# Antibody side chains at a PemK/MazF toxin interface

The target is a type II toxin-antitoxin system PemK/MazF family toxin from Candidatus Desantisbacteria.

Target sequence: MQYMITFRQGEVIFVPFPFSDQTTAKQRPAVIVSSNEYNSSRADVIIAAITSVVRVIWIGDYRLRDWKEAGLVKPSVAKATLATIDKDMIKRKLGILTQTDLDGLSKSLIKVIEFKRV

Starting antibody Fv, with heavy chain (HC) and light chain (LC) each numbered sequentially: VH: EVQLVESGGGLVQPGGSLRLSCAASGFTLSSYAMHWVRQAPGKGLEWLGEINPRVRWIDYADSVKGRFTISADTSKNTAYLQMNSLRAEDTAVYYCARTLGIGYGFLLAYWGQGTLVTVSS VL: DIQMTQSPSSLSASVGDRVTITCRASQDIDDDLAWYQQKPGKAPKLLIYSASSLQSGVPSRFSGSGSGTDFTLTISSLQPEDFATYYCQQEYDTPPTFGQGTKVEIK

Predicted structure:
Amino acid sequence: MQYMITFRQGEVIFVPFPFSDQTTAKQRPAVIVSSNEYNSSRADVIIAAITSVVRVIWIGDYRLRDWKEAGLVKPSVAKATLATIDKDMIKRKLGILTQTDLDGLSKSLIKVIEFKRV
Amino acid sequence: EVQLVESGGGLVQPGGSLRLSCAASGFTLSSYAMHWVRQAPGKGLEWLGEINPRVRWIDYADSVKGRFTISADTSKNTAYLQMNSLRAEDTAVYYCARTLGIGYGFLLAYWGQGTLVTVSS
Amino acid sequence: DIQMTQSPSSLSASVGDRVTITCRASQDIDDDLAWYQQKPGKAPKLLIYSASSLQSGVPSRFSGSGSGTDFTLTISSLQPEDFATYYCQQEYDTPPTFGQGTKVEIK
């Protein structure tokens, strides 16, 4: 049995996630936040970083409720640290967010990227 | 109780084929990542590959890619390792293992008893 | 691939001794390290994950420490049932890789 490898919104993946202030990417868990329409039509996906540093919460961060079900080892936060990466850089799929956590992350990201009138 | 039972090992000639089975009980195979690991006699452990049906993911170690195929039959709650083009260096005890939790990396908390494959003329 | 090197390859110790086994990764793996125990003729048994977290049912005399590249498994008071080979495994990157093993023998 062979799988056709696809990438869908809410999937938790392992990637070399670039730091904004460094040239060297570290391997990190991340969640695909781009829509399935975006994902199916492009060679890249948009991701949000996931960290196990859960003490400090900034605007746009979302503490995952169901991190075990998502395939993570530790309590984790999805951060508003976004990147566009080529699908070929994805080293592994770990799991998928529950609908509750996907909805929560959506609400958190809106606080960062919502456009407002001036 | 989580339980894994490997079967299908035996003696096979170089260039031959063999299919190993890993019968799972106490959990639903389609919900967890399953791994194959082997151990040559008197040697250490070597990861061979994984299948994660929940996210439709399969990966292989370079040493077996192209020769070995991992699959699962969720209706039988069983994973398989199809081994083709076998070589003497494939002689080992073959284990299947389940991760500690759903999609939980490479943390192999549940192991079968192993099945011996001997590749010899 | 990330190489894992264990030290020593084997050791002999008496019941009650403190035993220390080290594992070195060829690159920084954060705390993504597991320890397994394997007795002859048996499958490996997970002891420690995330460098220092004790798996359920594992006696408290086992402990793990380290981060980055250098990791340690300690048995605070060796018991007769601790005769085994111990393996470290990195869980940081694919393919997961194991150390070559450390055999613990009783004098």
């Amino acid at each position: 049995m062979q799988y056709m490898i696809t990438f869908r919104q809410g999937e938790v993946i392992f990637v070399p996630f670039p730091f904004s202030d460094q040239t060297t990417a570290k391997q990190r868990p991340a969640v695909i936040v781009s829509s399935n329409e975006y994902n199916s039509s492009r060679a890249d996906v948009i991701i949000a970083a996931i960290t196990s540093v859960v003490r400090v919460i900034w605007i746009g961060d979302y503490r995952l409720r169901d991190w075990k079900e998502a395939g993570l080892v530790k309590p984790s936060v999805a951060k508003a640290t976004l990147a566009t990466i080529d699908k070929d850089m994805i080293k592994r799929k770990l799991g998928i967010l529950t609908q509750t956590d996907l909805d929560g992350l959506s609400k958190s990201l809106i606080k960062v990227i919502e456009f407002k009138r001036v | 109780e989580v339980q894994l039972v490997e079967s299908g090992g035996g003696l096979v000639q170089p260039g031959g084929s063999l299919r190993l089975s890993c019968a799972a009980s106490g959990f639903t195979l389609s919900s967890y990542a399953m791994h194959w690991v082997r151990q040559a006699p008197g040697k250490g452990l070597e990861w061979l590959g994984e299948i994660n049906p929940r996210v439709r993911w399969i990966d292989y170690a370079d040493s077996v890619k192209g020769r070995f195929t991992i699959s699962a039959d969720t209706s039988k709650n069983t994973a398989y390792l199809q081994m083709n083009s076998l070589r003497a260096e494939d002689t080992a005890v073959y284990y299947c293992a389940r991760t500690l939790g759903i999609g939980y990396g490479f943390l192999l908390a549940y192991w079968g008893q192993g099945t011996l494959v001997t590749v010899s003329s | 691939d990330i190489q894992m090197t264990q030290s020593p390859s084997s050791l002999s110790a008496s019941v009650g001794d403190r035993v220390t086994i080290t594992c070195r990764a060829s690159q920084d793996i954060d705390d993504d390290l597991a320890w397994y125990q394997q007795k002859p003729g048996k499958a490996p048994k997970l002891l420690i994950y995330s460098a220092s977290s004790l798996q359920s049912g594992v006696p408290s005399r086992f402990s793990g420490s380290g981060s980055g590249t250098d990791f340690t498994l300690t048995i605070s008071s060796l018991q007769p049932e601790d005769f085994a080979t111990y393996y470290c495994q990195q869980e940081y990157d694919t393919p997961p890789t194991f150390g070559q093993g450390t055999k613990v023998e009783i004098k």

All structures and binding effects described here are computed predictions, not laboratory measurements.

## CDR-H2 and CDR-H3

Step 1. HC Ile58 rests against target Tyr3, while HC Gly103 grazes target Gly71 and Leu94. What do HC Ile58→Thr and HC Gly103→Ser do together?

Result: Predicted binding is improved, and this design becomes the parent sequence. HC Thr58 stays against target Tyr3. HC Ser103 meets target Lys68, Gly71 and Leu72, hydrogen bonding to the Leu72 backbone, which may anchor CDR-H3. Elsewhere, HC Thr69 reaches target Gln2, and LC Asp31 loses its salt bridge to target Lys74. This step cannot credit either swap alone.

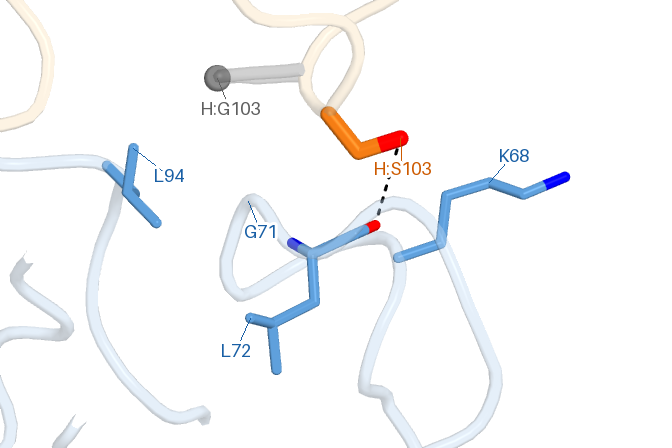
HC Gly103→Ser, with the old residue gray, the new one orange, and target Lys68, Gly71, Leu72 and Leu94 blue. In every panel, a dashed line is a polar contact in that particular model; the description keeps to bonds found in a majority of the models.

Step 2. HC Thr58 contacts target Tyr3. What happens when HC Thr58→Ile restores the original residue?

Result: The variant is inferior by the score, so threonine stays. Isoleucine touches target Gln2 as well as Tyr3, so lost contact is not the explanation. A smaller, polar side chain may simply suit this spot.

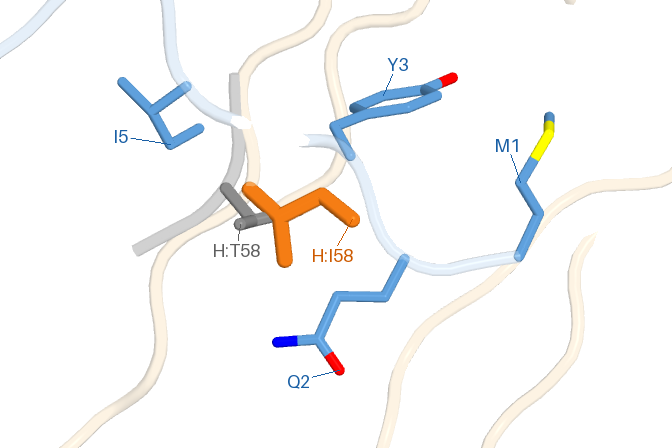
HC Thr58→Ile beside target Met1, Gln2, Tyr3 and Ile5.

Step 3. HC Arg54 hydrogen bonds to the backbone of target Glu69. How does HC Arg54→Leu fare?

Result: The calculation strongly disfavors it, and arginine is kept. The antibody can no longer be placed reliably on the target. Leucine's side chain cannot donate that hydrogen bond, a plausible cause.

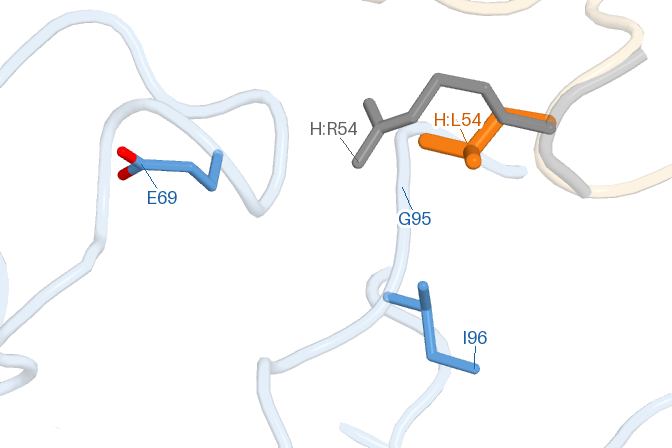
HC Arg54→Leu with target Glu69, Gly95 and Ile96.

## CDR-L2 and CDR-H2

Step 4. LC Ser52 has no consistent contact with the target. What follows from LC Ser52→Thr?

Result: Predicted binding is essentially unchanged, and the parent sequence stands. Threonine does not engage the target either, which probably explains the indifference. LC Tyr92 settles against target Lys26 without evident benefit.

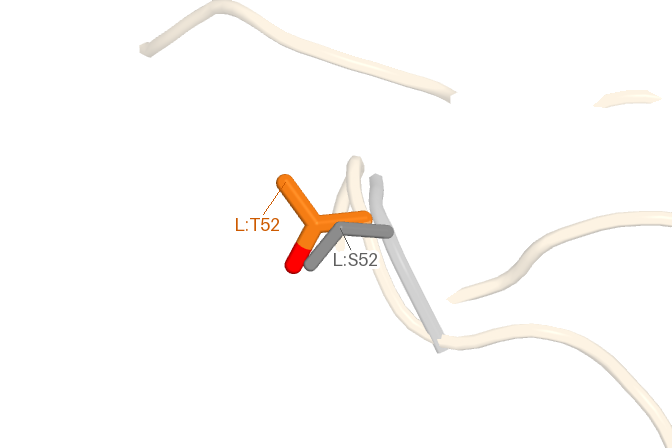
LC Ser52→Thr, with no target residue near enough to draw.

Step 5. HC Pro53 only brushes target Tyr3. What is the effect of HC Pro53→Leu?

Result: The modelled interaction gets much weaker, and the swap is dropped. No dependable binding arrangement emerges. So light a contact hardly explains this; proline's rigid ring may instead shape CDR-H2 for its neighbours.

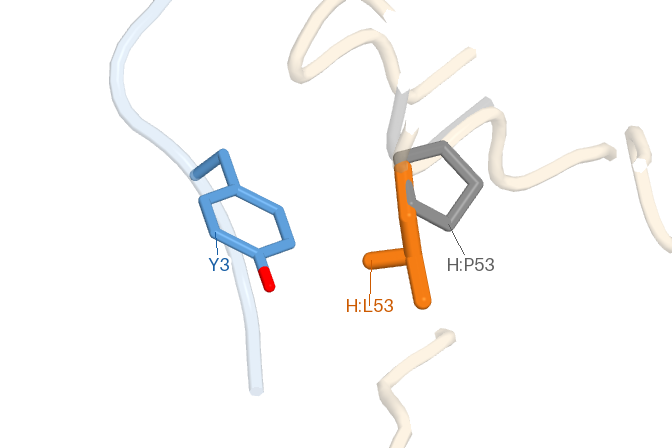
HC Pro53→Leu next to target Tyr3.

## CDR-L3 and the heavy chain loops

Step 6. HC Trp57 lies against target Ile5, Phe7, Lys91, Arg92 and Lys93, while LC Tyr92 skims target Lys26. How do HC Trp57→Phe and LC Tyr92→Ser compare with the parent sequence?

Result: The pair is expected to hurt and is not kept. HC Phe57 retains target Ile5, Arg92 and Lys93 but gives up Phe7 and Lys91. LC Ser92 grazes target Gln27. LC Asp93 gains a salt bridge to target Lys91, while HC Ser103 loses its packing against target Leu72. The smaller ring may cover too little surface, though the swaps are not separated.

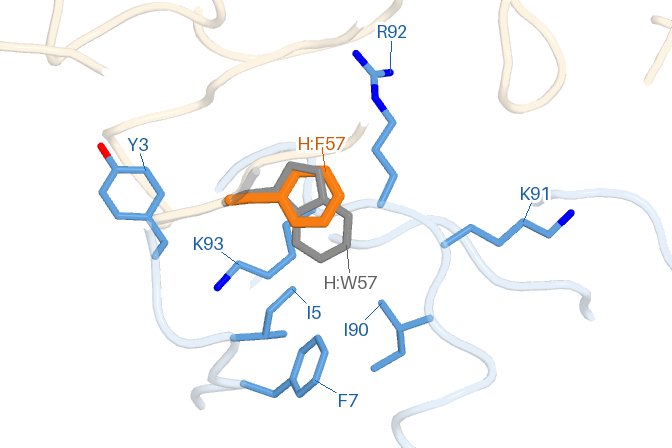
HC Trp57→Phe among target Ile5, Phe7, Lys91, Arg92 and Lys93.

Step 7. HC Pro53 brushes target Tyr3, HC Ile102 skims target Lys68, Glu69 and Gly71, and HC Ser103 hydrogen bonds to target Leu72. What comes of HC Pro53→Met, HC Ile102→Leu and HC Ser103→Gly?

Result: Predicted binding is reduced, and none is carried forward. HC Met53 remains marginal at target Tyr3, and HC Leu102 leans on target Glu69. HC Gly103 loses serine's packing and hydrogen bond. LC Asp31 and Asp93 gain salt bridges to target Lys74 and Lys91, respectively, but losing the proline or serine may outweigh these.

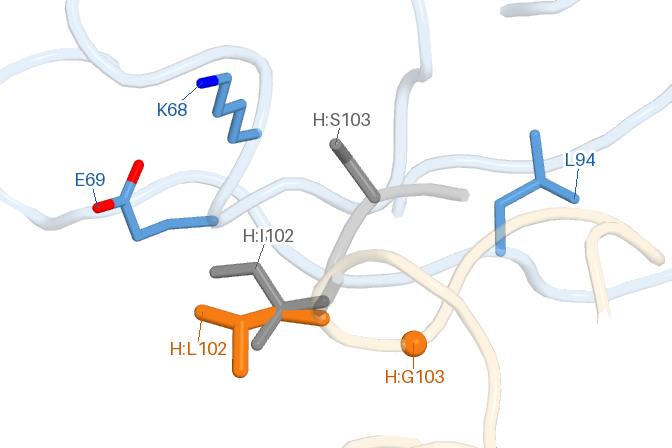
HC Ser103→Gly and HC Ile102→Leu near target Lys68, Glu69 and Leu94, with the old binder overlaid on the new pose.

Step 8. LC Asp93 rests on target Gln27, and HC Pro53 lightly touches target Tyr3. What about HC Pro53→Gln with LC Asp93→Glu?

Result: This combination is disfavored by the calculation and set aside. LC Glu93 still meets target Gln27, and HC Gln53 sits more fully against target Tyr3. Other contacts appear, including a hydrogen bond between the LC Thr94 backbone and target Gln27. The contacts do not explain the decline, but it again fits a structural role for proline.

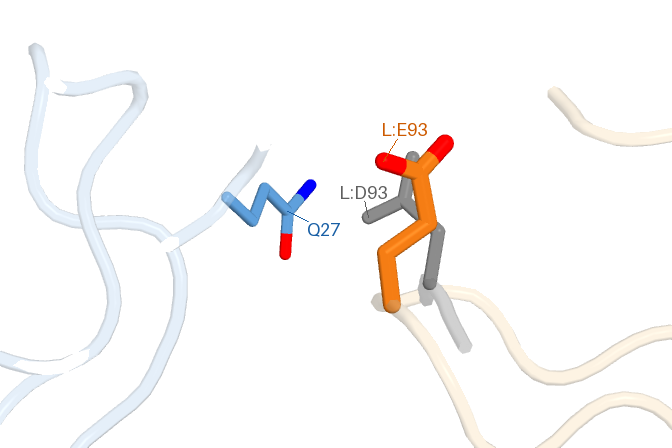
LC Asp93→Glu beside target Gln27.

Step 9. LC Tyr92 makes glancing contact with target Lys26. What does a negative charge, through LC Tyr92→Glu, do here?

Result: The designs are about level by the score, so the parent sequence keeps tyrosine. Glutamate only skims target Lys26 and Gln27, suggesting a tolerant edge position. LC Asp28 gains a salt bridge to target Lys26, and LC Asp93 a hydrogen bond to target Gln27, with no net predicted benefit.

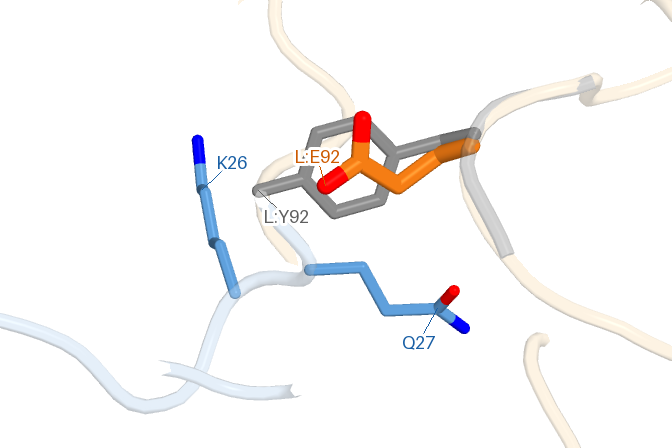
LC Tyr92→Glu near target Lys26 and Gln27.

## Around target Tyr3 and Arg92

Step 10. HC Ile51 presses against target Tyr3. How does HC Ile51→Thr turn out?

Result: The modelled interaction gets weaker, and isoleucine remains. Threonine scarcely reaches target Tyr3, and HC Ser103 loses its packing against target Leu72. The longer hydrocarbon probably supports the aromatic ring better.

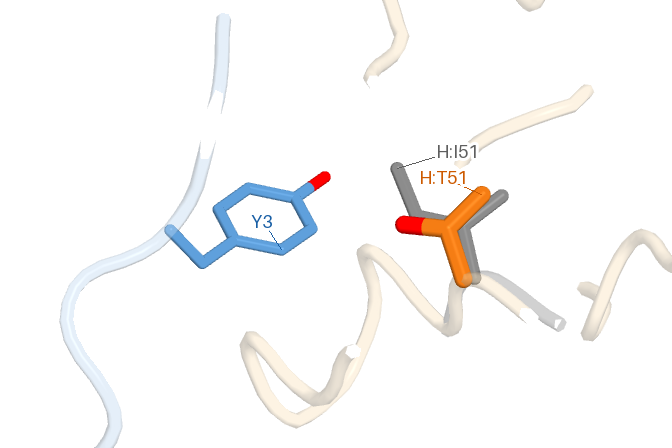
HC Ile51→Thr alongside target Tyr3.

Step 11. HC Phe106 lies against target Arg92. What happens with HC Phe106→Leu?

Result: The swap is expected to help and joins the parent sequence. Leucine keeps the contact with target Arg92. Target Lys91 gains a salt bridge with LC Asp93 and a hydrogen bond with the LC Thr94 backbone, although HC Ser103 eases off target Lys68. The smaller side chain may let CDR-L3 seat more closely.

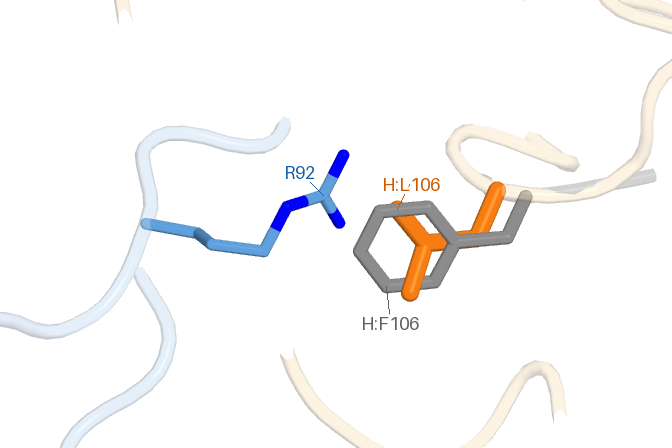
HC Phe106→Leu beside target Arg92.

## Loops across both chains

Step 12. HC Ala33 and LC Ser53 lack consistent target contacts, and LC Tyr92 now grazes target Lys26 and Gln27. What do HC Ala33→Pro, LC Ser53→Thr and LC Tyr92→Glu yield?

Result: The variant is superior by the score, and all three swaps enter the parent sequence. HC Pro33 and LC Thr53 remain unengaged, and LC Glu92 merely brushes target Phe14 and Lys26. The contacts offer no explanation. Proline might stiffen CDR-H1, but its effect is not isolated.

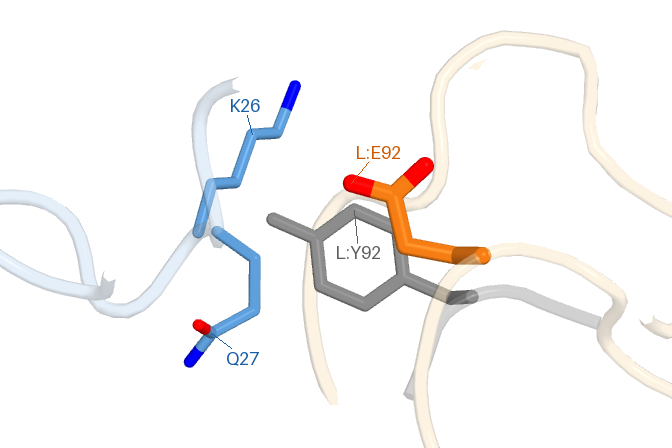
LC Tyr92→Glu with target Lys26 and Gln27.

Step 13. HC Arg54 bonds to the target Glu69 backbone, LC Asp28 skims target Lys26, and LC Asp93 touches target Gln27 while pairing with target Lys91. How do HC Arg54→Asn, LC Asp28→Glu and LC Asp93→His fare?

Result: Predicted binding is sharply reduced, and the parent sequence stands. There is no trustworthy complex to inspect. Asparagine may be too short to replace arginine, consistent with step 3, and histidine lacks the negative charge for target Lys91. Any of the swaps could contribute.

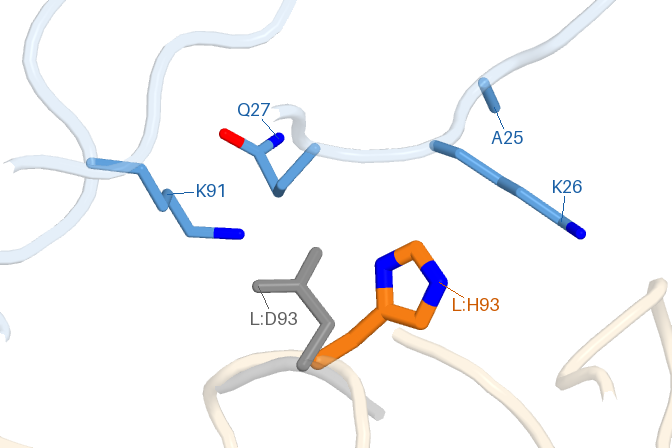
LC Asp93→His near target Lys26, Gln27 and Lys91, with the variant overlaid on the earlier design's pose.

Step 14. HC Val55 nestles against target Lys93 and Gly95, its backbone hydrogen bonding to that lysine. HC Ile102 skims target Lys68, Glu69 and Gly71. What follows from HC Val55→Tyr with HC Ile102→Val?

Result: The pair is heavily disfavored by the calculation and discarded. The antibody's placement becomes uncertain. Bulky tyrosine may crowd the target strand and disrupt the backbone bond, though the other swap could share the blame.

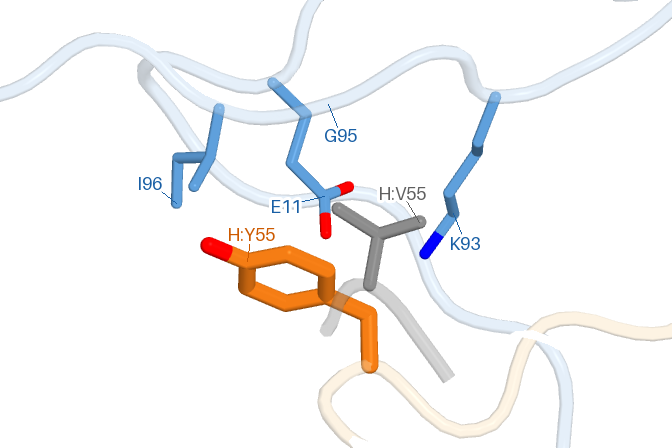
HC Val55→Tyr near target Glu11, Lys93, Gly95 and Ile96, with the variant overlaid on the earlier design's pose.

## The whole interface

The best design comes from step 12 and is far superior to the start by the score. It carries HC Ala33→Pro, Ile58→Thr, Gly103→Ser and Phe106→Leu, plus LC Ser53→Thr and Tyr92→Glu.

Final sequence: VH: EVQLVESGGGLVQPGGSLRLSCAASGFTLSSYPMHWVRQAPGKGLEWLGEINPRVRWTDYADSVKGRFTISADTSKNTAYLQMNSLRAEDTAVYYCARTLGISYGLLLAYWGQGTLVTVSS VL: DIQMTQSPSSLSASVGDRVTITCRASQDIDDDLAWYQQKPGKAPKLLIYSASTLQSGVPSRFSGSGSGTDFTLTISSLQPEDFATYYCQQEEDTPPTFGQGTKVEIK

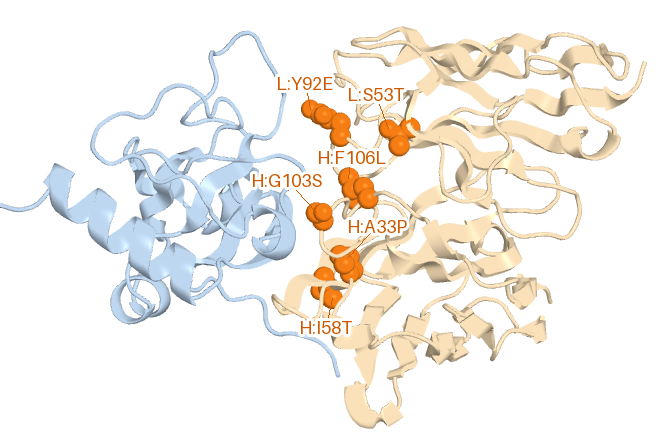
The final complex, with the target pale blue, the binder pale orange and side chains that differ from the start as orange spheres.

In this confidently predicted interface, the antibody grips the target strand at Lys91 to Gly95. There the predictions favor a broad aromatic at HC Trp57, a compact residue at HC Val55 and leucine over phenylalanine at HC position 106. The acidic HC Glu50, LC Asp93 and LC Asp30 pair with target Arg92, Lys91 and Lys26, respectively.

Around target Tyr3, the predictions favor hydrophobic HC Ile51 and small, polar HC Thr58, with HC Pro53 probably shaping the loop. They also favor the long hydrogen bond donor HC Arg54 at target Glu69 and, less certainly, small HC Ser103 against target Gly71 to Val73. LC positions 52 and 92 appear more tolerant.

The predictions argue against replacing HC Pro53 or Arg54, or shortening HC Ile51. On evidence from combined swaps only, they also discourage shrinking HC Trp57, enlarging HC Val55 or removing the charge of LC Asp93.